# Fitting a minibinder to a helix-turn-helix protein

An arginine stood out in this binding site, projecting from a helix with polar neighbours around it and a proline-containing loop nearby. It belonged to our target, a helix-turn-helix domain-containing protein from Betaproteobacteria.

The target had this sequence: MARHKRSEHPIGGRFCAVPHKVLDCPAFASLSGAGTRLLLEVMRLYNGNNNGQIHVTLTALKKRGWNSNDTLSRARQELQDRRFIQMTRLPCLPRRGAWYGLTWRPLDYTPEMDLKPVDFVKDSFLLWDEKQND

The 81-residue minibinder started as: EEEEISEDDLKSDVKDLQYPLKKLLEYAKKMGVEFEEKVSPLIEADIDNMSFEELKKLYREVLEKYKNLAKKLYYEKKKNQ

Co-folded model of the target and the binder:
């Protein structure tokens, strides 16, 4: 049933929309539990205007049940390997952290990023091939 | 606020640099491009027991090797065009 008004949602509160092209692809089916959980956290941190500026760090996630650098790093690498997220800014000491963007959302580009907009590949998770990771 | 990066976040940043270097090295091997610098020890380093200063040193070295390999691959690709 279609919504009655744009400013109201039957669920109430904020929500994360996940396109079926993400849910239905082989890359998604291959995610570990930790990878799937992290993808949801990245989607929660996306606010509509910050794609490509999302921090995926232990500090950012420690109050949400992420307590291991190893577990977080493996999940983050998994999401990059499956091409659900793409790093847009390398970390730079002393205080500059890495940035990530969801690959099915438009990039909210800034000149601080370490890529050109054309290098952010939309829907690149559709290009993932299980054979290249075996 | 001018907070120093936490040790945990620095460890994450090092892994965030090791990963792209690993992928670039895999690409270089696939393309038959020899890279004279040894990068595998940097990718395989056990960071869990490193001090804060050791982590910063590793961070800088990984970043430098990444830049060098990326540059070499760019020139190798350009020569084949």
């Amino acid at each position: 049933m279609a919504r009655h008004k744009r400013s109201e949602h039957p669920i109430g509160g904020r929500f994360c929309a996940v396109p079926h092209k993400v849910l239905d692809c082989p890359a998604f089916a291959s995610l570990s539990g930790a990878g799937t959980r992290l993808l949801l956290e990245v989607m929660r941190l996306y606010n509509g205007n910050n794609n490509g500026q999302i921090h995926v760090t232990l500090t950012a996630l420690k109050k949400r049940g992420w307590n291991s650098n190893d577990t977080l790093s493996r999940a983050r690498q998994e999401l990059q390997d499956r091409r659900f997220i793409q790093m847009t800014r390398l970390p730079c000491l002393p205080r500059r952290g890495a940035w990530y963007g969801l690959t099915w959302r438009p990039l909210d580009y800034t000149p601080e990023m370490d890529l050109k907009p054309v290098d952010f590949v939309k829907d690149s998770f559709l290009l993932w091939d299980e054979k290249q990771n075996d | 606020e001018e907070e120093e990066i936490s040790e945990d976040d620095l460890k994450s940043d090092v892994k965030d640099l090791q990963y792209p270097l690993k992928k670039l090295l895999e690409y270089a091997k696939k393309m038959g491009v020899e890279f004279e610098e040894k990068v595998s020890p940097l990718i395989e380093a056990d960071i869990d027991n490193m001090s804060f200063e050791e982590l910063k040193k590793l961070y800088r070295e990984v970043l430098e090797k990444y830049k060098n390999l990326a540059k070499k691959l760019y020139y190798e690709k350009k020569k084949n065009q």

Every structure and every verdict on binding here came from computation, with no experiment behind it. Each candidate was made from the best design so far, which I'll call the reference, and a replacement was carried forward only when the candidate ranked better.

## The first helix and the loop before it

Let's begin on the binder's first helix, which supplied most of the starting interface. K11R was predicted to impair binding. The binder's lysine had only grazed target N69, and the arginine candidate could not be placed with confidence, so the contacts offered no explanation. Lysine stayed.

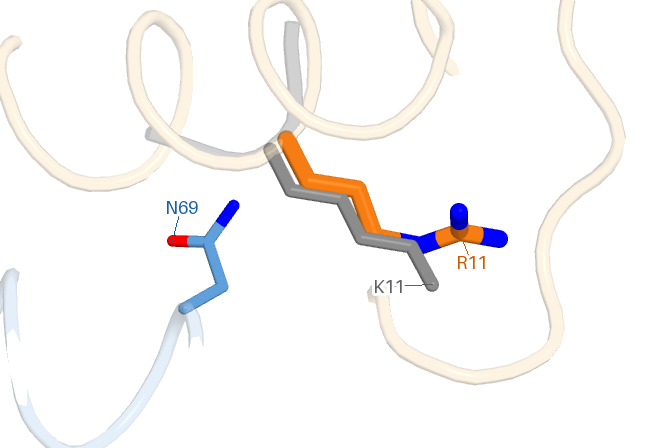
K11R near target N69, with the old side chain in gray, the new one in orange and target residues in blue. These views use one predicted model apiece and draw its polar contacts as dashes; the text goes by what most predictions agree on, which may be fewer bonds.

Further along that helix, P20L ranked better and became the reference. The proline had made no lasting contact with the target, whereas leucine rested against M87 on a target strand. Leucine and methionine are natural nonpolar partners. Proline also lacks the backbone hydrogen that a helix uses for its own hydrogen bonds, so the gain may have come from packing, from a more regular helix, or from both.

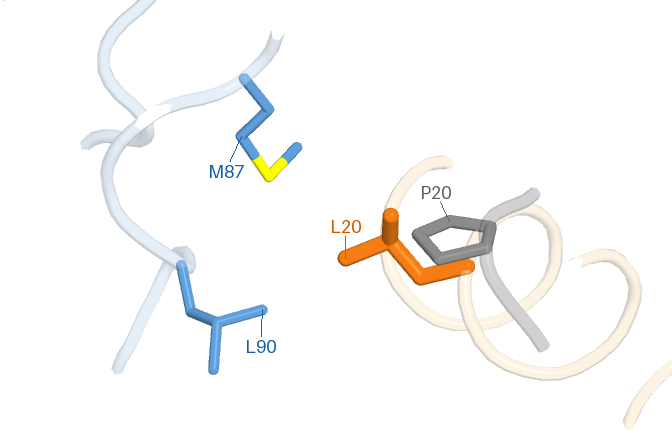
P20L with target M87 and L90.

I5V, in the binder loop leading into the helix, left predicted binding about the same. Isoleucine had leaned on target L93, and with the shorter valine that contact gave way to a hydrogen bond between the binder's backbone and that of target P94. The exchange may have been roughly even, and the reference kept isoleucine.

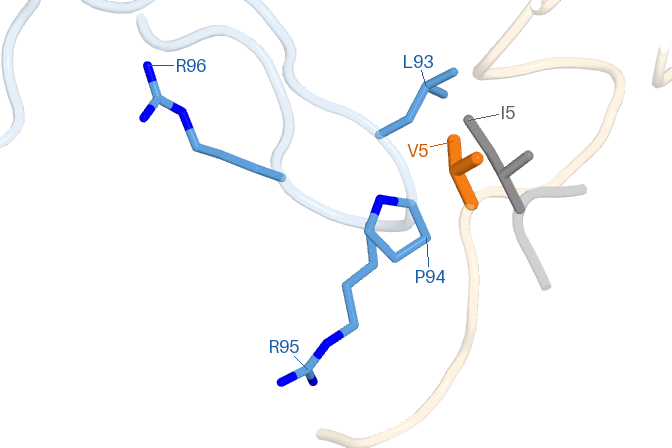
I5V beside target L93, P94, R95 and R96.

## The third helix and the target's loop

Now come across to the binder's third helix, where Y59K gave a better predicted binder and was carried forward. Tyrosine had lain against target P91, C92 and L93 and hydrogen-bonded to their backbone. Lysine kept only the packing against P91 and C92. Elsewhere, binder L63 reached target C92, while binder D48 came close to the like charge of target D70.

You would hardly have guessed the result from those contacts. Perhaps removing the ring let the helix settle more comfortably against the loop, but the contacts alone did not account for the gain.

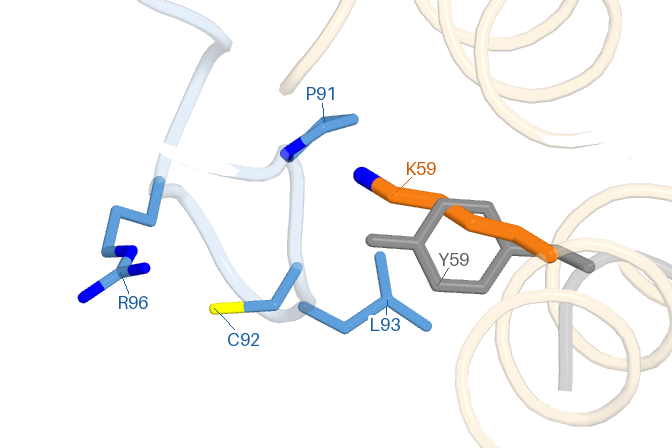
Y59K with target P91, C92, L93 and R96.

## The middle of the first helix

Back on the first helix, D16E made no appreciable difference to the ranking. The binder's aspartate already formed a salt bridge with target R76, the arginine I opened with, and a hydrogen bond to target Y100. Glutamate preserved both, packed against target R76 and M87, and hydrogen-bonded to target Q80. Meanwhile, binder Y19 lost a hydrogen bond to the backbone of target D81. That loss, or the cost of ordering a longer side chain, may have offset the additions. Aspartate remained.

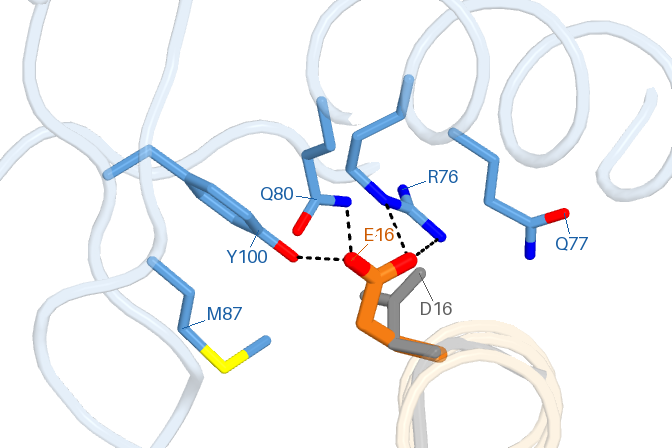
D16E among target R76, Q77, Q80, M87 and Y100.

One turn earlier, S12D was predicted to bind more tightly. The binder's serine had offered target R76 a hydrogen bond. Aspartate made that a salt bridge, and it also touched target T57 and hydrogen-bonded to target N69 and the backbone of target L58. A short carboxylate probably suited a spot where a positive charge and hydrogen-bond donors converged.

The effects spread further, too. Binder K11 settled against target N69, binder K59 gained a hydrogen bond to the backbone of target P91, and binder D48 no longer sat close to target D70. This candidate became the reference.

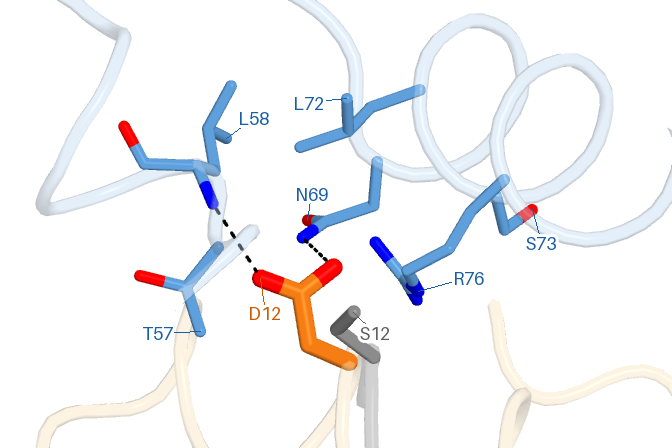
S12D with target T57, L58, N69, L72, S73 and R76.

Next door, D13E ranked far worse and was dropped. Both acids lay against target P91. Binder K11 lost its contact with target N69 and binder K59 picked up target L93, but such modest shifts did not explain so large a fall. With the charge unchanged, I would suspect the extra length.

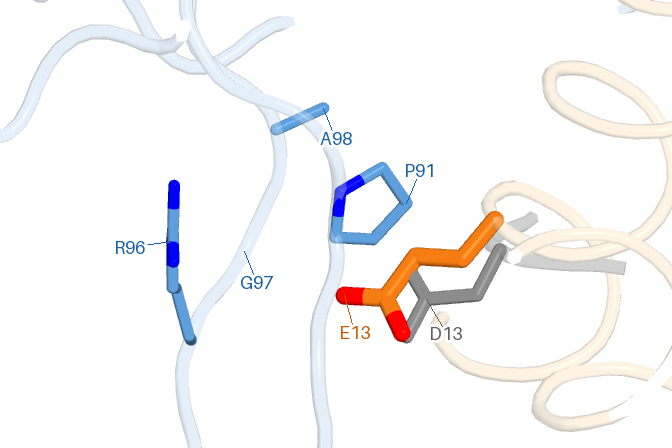
D13E beside target P91, R96, G97 and A98.

K15F was predicted to improve binding and joined the reference. The binder's lysine had formed a salt bridge with target D70 and touched target S73. Phenylalanine gave up the charge pair and spread across N69, D70 and S73 on the target's helix. Even polar residues present surfaces that a ring can cover, and that coverage may have been worth more than a salt bridge competing with water.

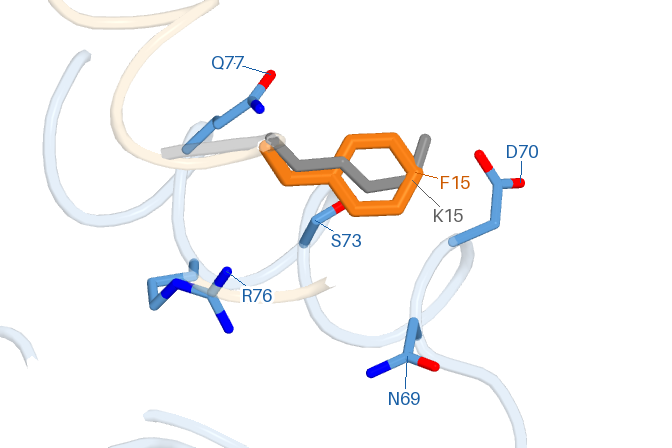
K15F with target N69, D70, S73, R76 and Q77.

D13Y produced a much poorer predicted binder. Where the binder's aspartate had rested on target P91, the tyrosine candidate yielded no reliable bound arrangement, leaving no new contacts to interpret. Too much bulk would fit both this result and the one for glutamate, though only as an inference. The reference was unchanged.

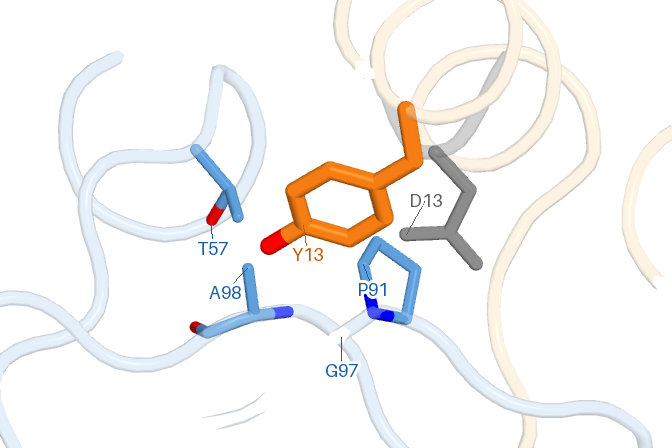
D13Y near target T57, P91, G97 and A98.

## Around the target's P91

L17F, also on the first helix, was predicted to bind more weakly, so leucine stayed. Leucine had contacted target P91, and phenylalanine touched both P91 and C92. The larger, stiffer ring reached more of the target's loop, but its shape may have matched that surface less well.

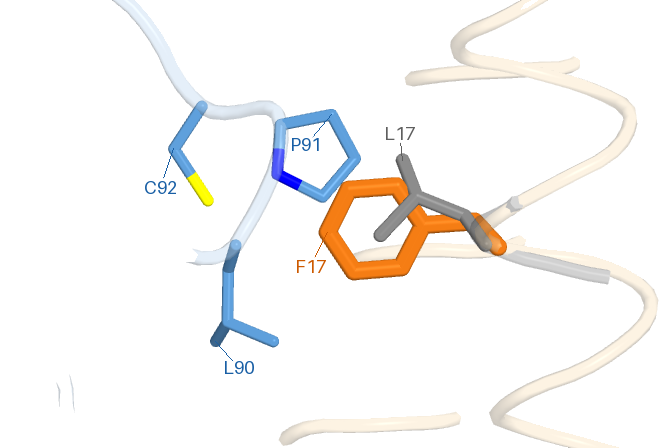
L17F beside target L90, P91 and C92.

On the third helix, K59R ranked level with the reference and was not kept. The binder's lysine had hydrogen-bonded to the backbone of target P91, while arginine merely brushed target L93. This suggested that the hydrogen bond mattered little, and that either flexible, positive side chain could serve here.

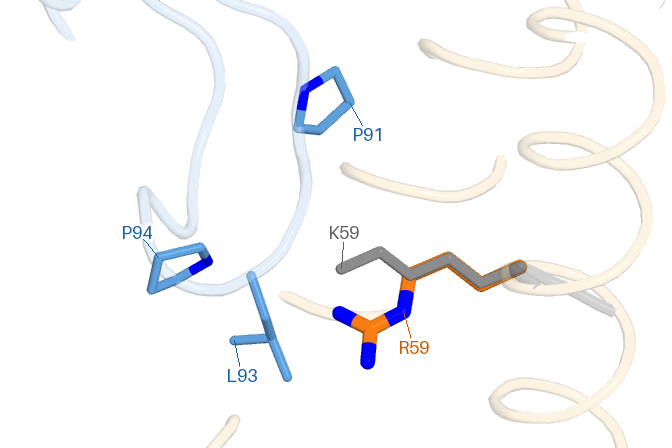
K59R with target P91, L93 and P94.

## Along the first helix

F15V was predicted to impair binding greatly and was set aside. Of the target residues under the ring, N69, D70 and S73, valine reached only S73. Binder D8 also lost its salt bridge to target K62, binder D12 its contact with target T57, and binder K59 its hydrogen bond to target P91. Valine is short and branches close to the backbone, which helices tend to dislike, so it may have both uncovered this patch and unsettled the binder's position.

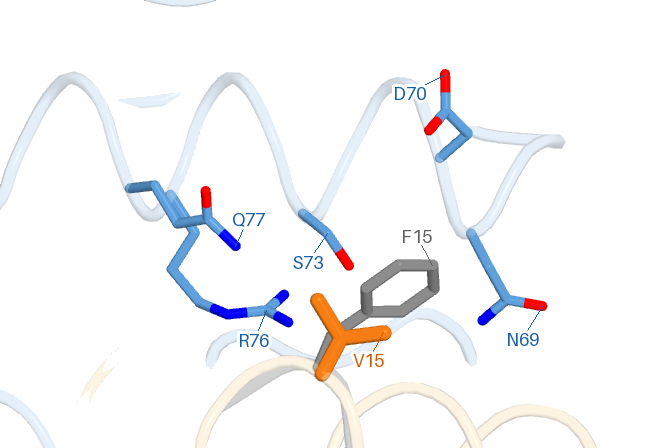
F15V facing target N69, D70, S73, R76 and Q77.

At the same position, F15H left the ranking essentially unchanged. Histidine lost phenylalanine's contact with target D70 but still covered target N69 and S73. Set beside lysine and valine, this suggested that a flat ring spanning those residues mattered more than a strongly nonpolar side chain. The reference retained phenylalanine.

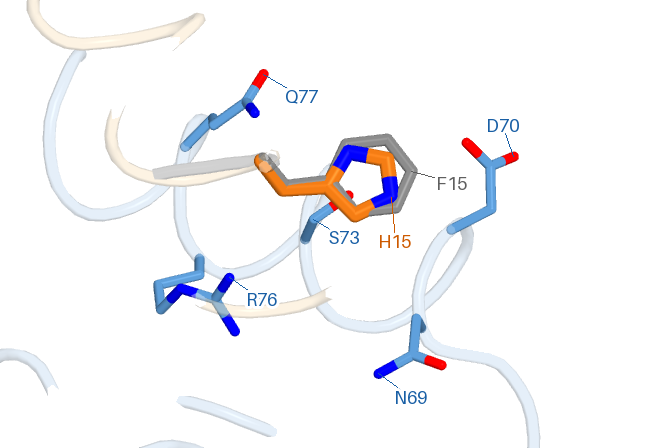
F15H with target N69, D70, S73, R76 and Q77.

With D13W, the candidate was predicted to bind far more weakly, and aspartate again stayed. The aspartate had touched only target P91, whereas tryptophan lay along P91, C92, L93, R95, R96 and G97. Binder E4 gained a salt bridge to target R95 and binder K59 met target L93, while binder L63 came off target C92.

Notice how little that broad contact predicted the outcome. Glutamate, tyrosine and tryptophan differ in chemistry, yet all are larger than aspartate. The simplest reading was that anything bigger disturbed the fit against this loop.

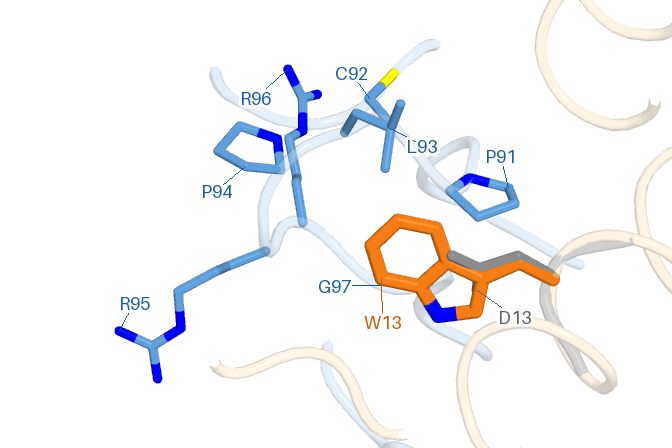
D13W alongside the target stretch from P91 to G97.

Y19L ranked much worse and was discarded. The binder's tyrosine had stretched over target Q77, Q80 and D81, with a hydrogen bond to D81. Leucine, shorter and without a hydroxyl, touched only Q77. Towards the other end of the helix, binder S6 and D9 gained hydrogen bonds to target T59, and D9 met target T57. However, the binder's D8 salt bridge to target K62 disappeared, along with the packing of its D12 against target T57 and its F15 against target D70. Tyrosine may therefore have helped to position the whole helix.

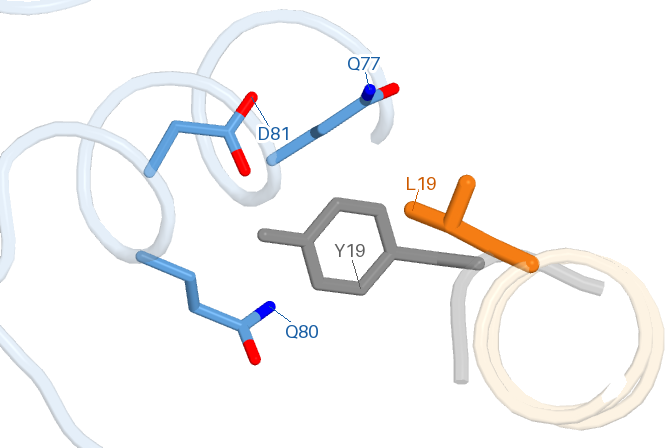
Y19L with target Q77, Q80 and D81.

K30S, far along the first helix, was neutral for predicted binding and was not adopted. Neither lysine nor serine held a consistent contact with the target, which probably explained the indifference.

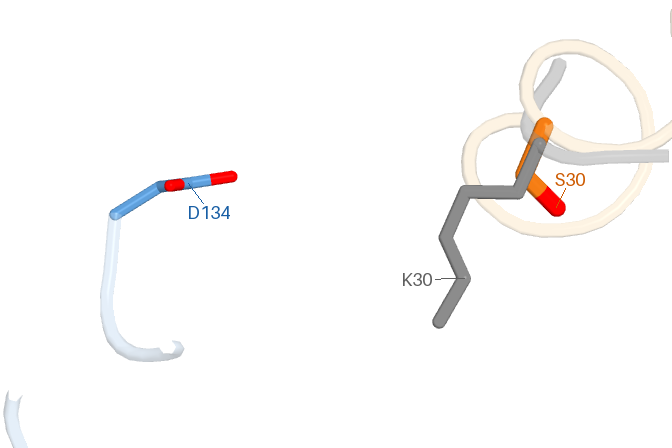
K30S shown with target D134.

## The interface as a whole

The best design overall carried P20L+Y59K+S12D+K15F. It ranked far better than the starting design, and its interface was predicted with confidence.

Its sequence was: EEEEISEDDLKDDVFDLQYLLKKLLEYAKKMGVEFEEKVSPLIEADIDNMSFEELKKLKREVLEKYKNLAKKLYYEKKKNQ

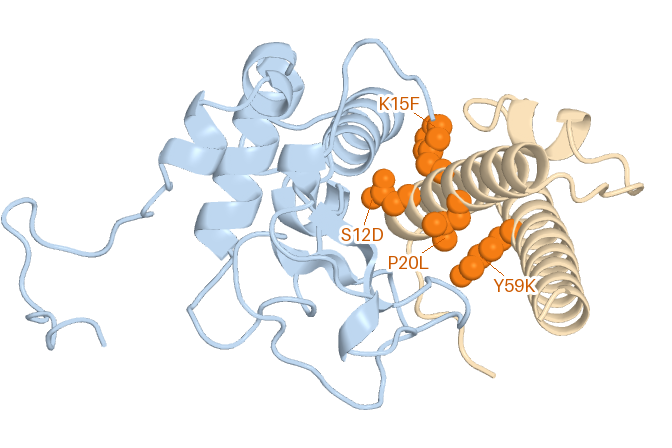
The final complex, with the target in pale blue, the binder in pale orange and the side chains that differ from the start as orange spheres.

So what did this target want? The predictions favored a binder whose first helix carried the interface, with acids at positions 12 and 16 meeting target R76. Aspartate served at both, and glutamate did about as well at 16. Against the target's helix they favored a ring at binder position 15, either phenylalanine or histidine, and tyrosine at 19 reaching target D81. Binder D8 and K23 made flanking salt bridges to target K62 and D81, although neither was tested by replacement.

For nonpolar packing, the predictions favored leucine at binder position 20 against target M87 and at 17 against target P91. On the third helix, where binder L63 and Y66 met the target's loop, lysine at 59 was preferred to tyrosine, with arginine comparable to lysine.

Above all, the predictions argued against enlarging binder D13 or exchanging the rings at 15 and 19 for valine and leucine, respectively. They also disfavored arginine at 11 and phenylalanine at 17. Beside the target's loop in particular, touching more of the surface was a poor guide to tighter predicted binding.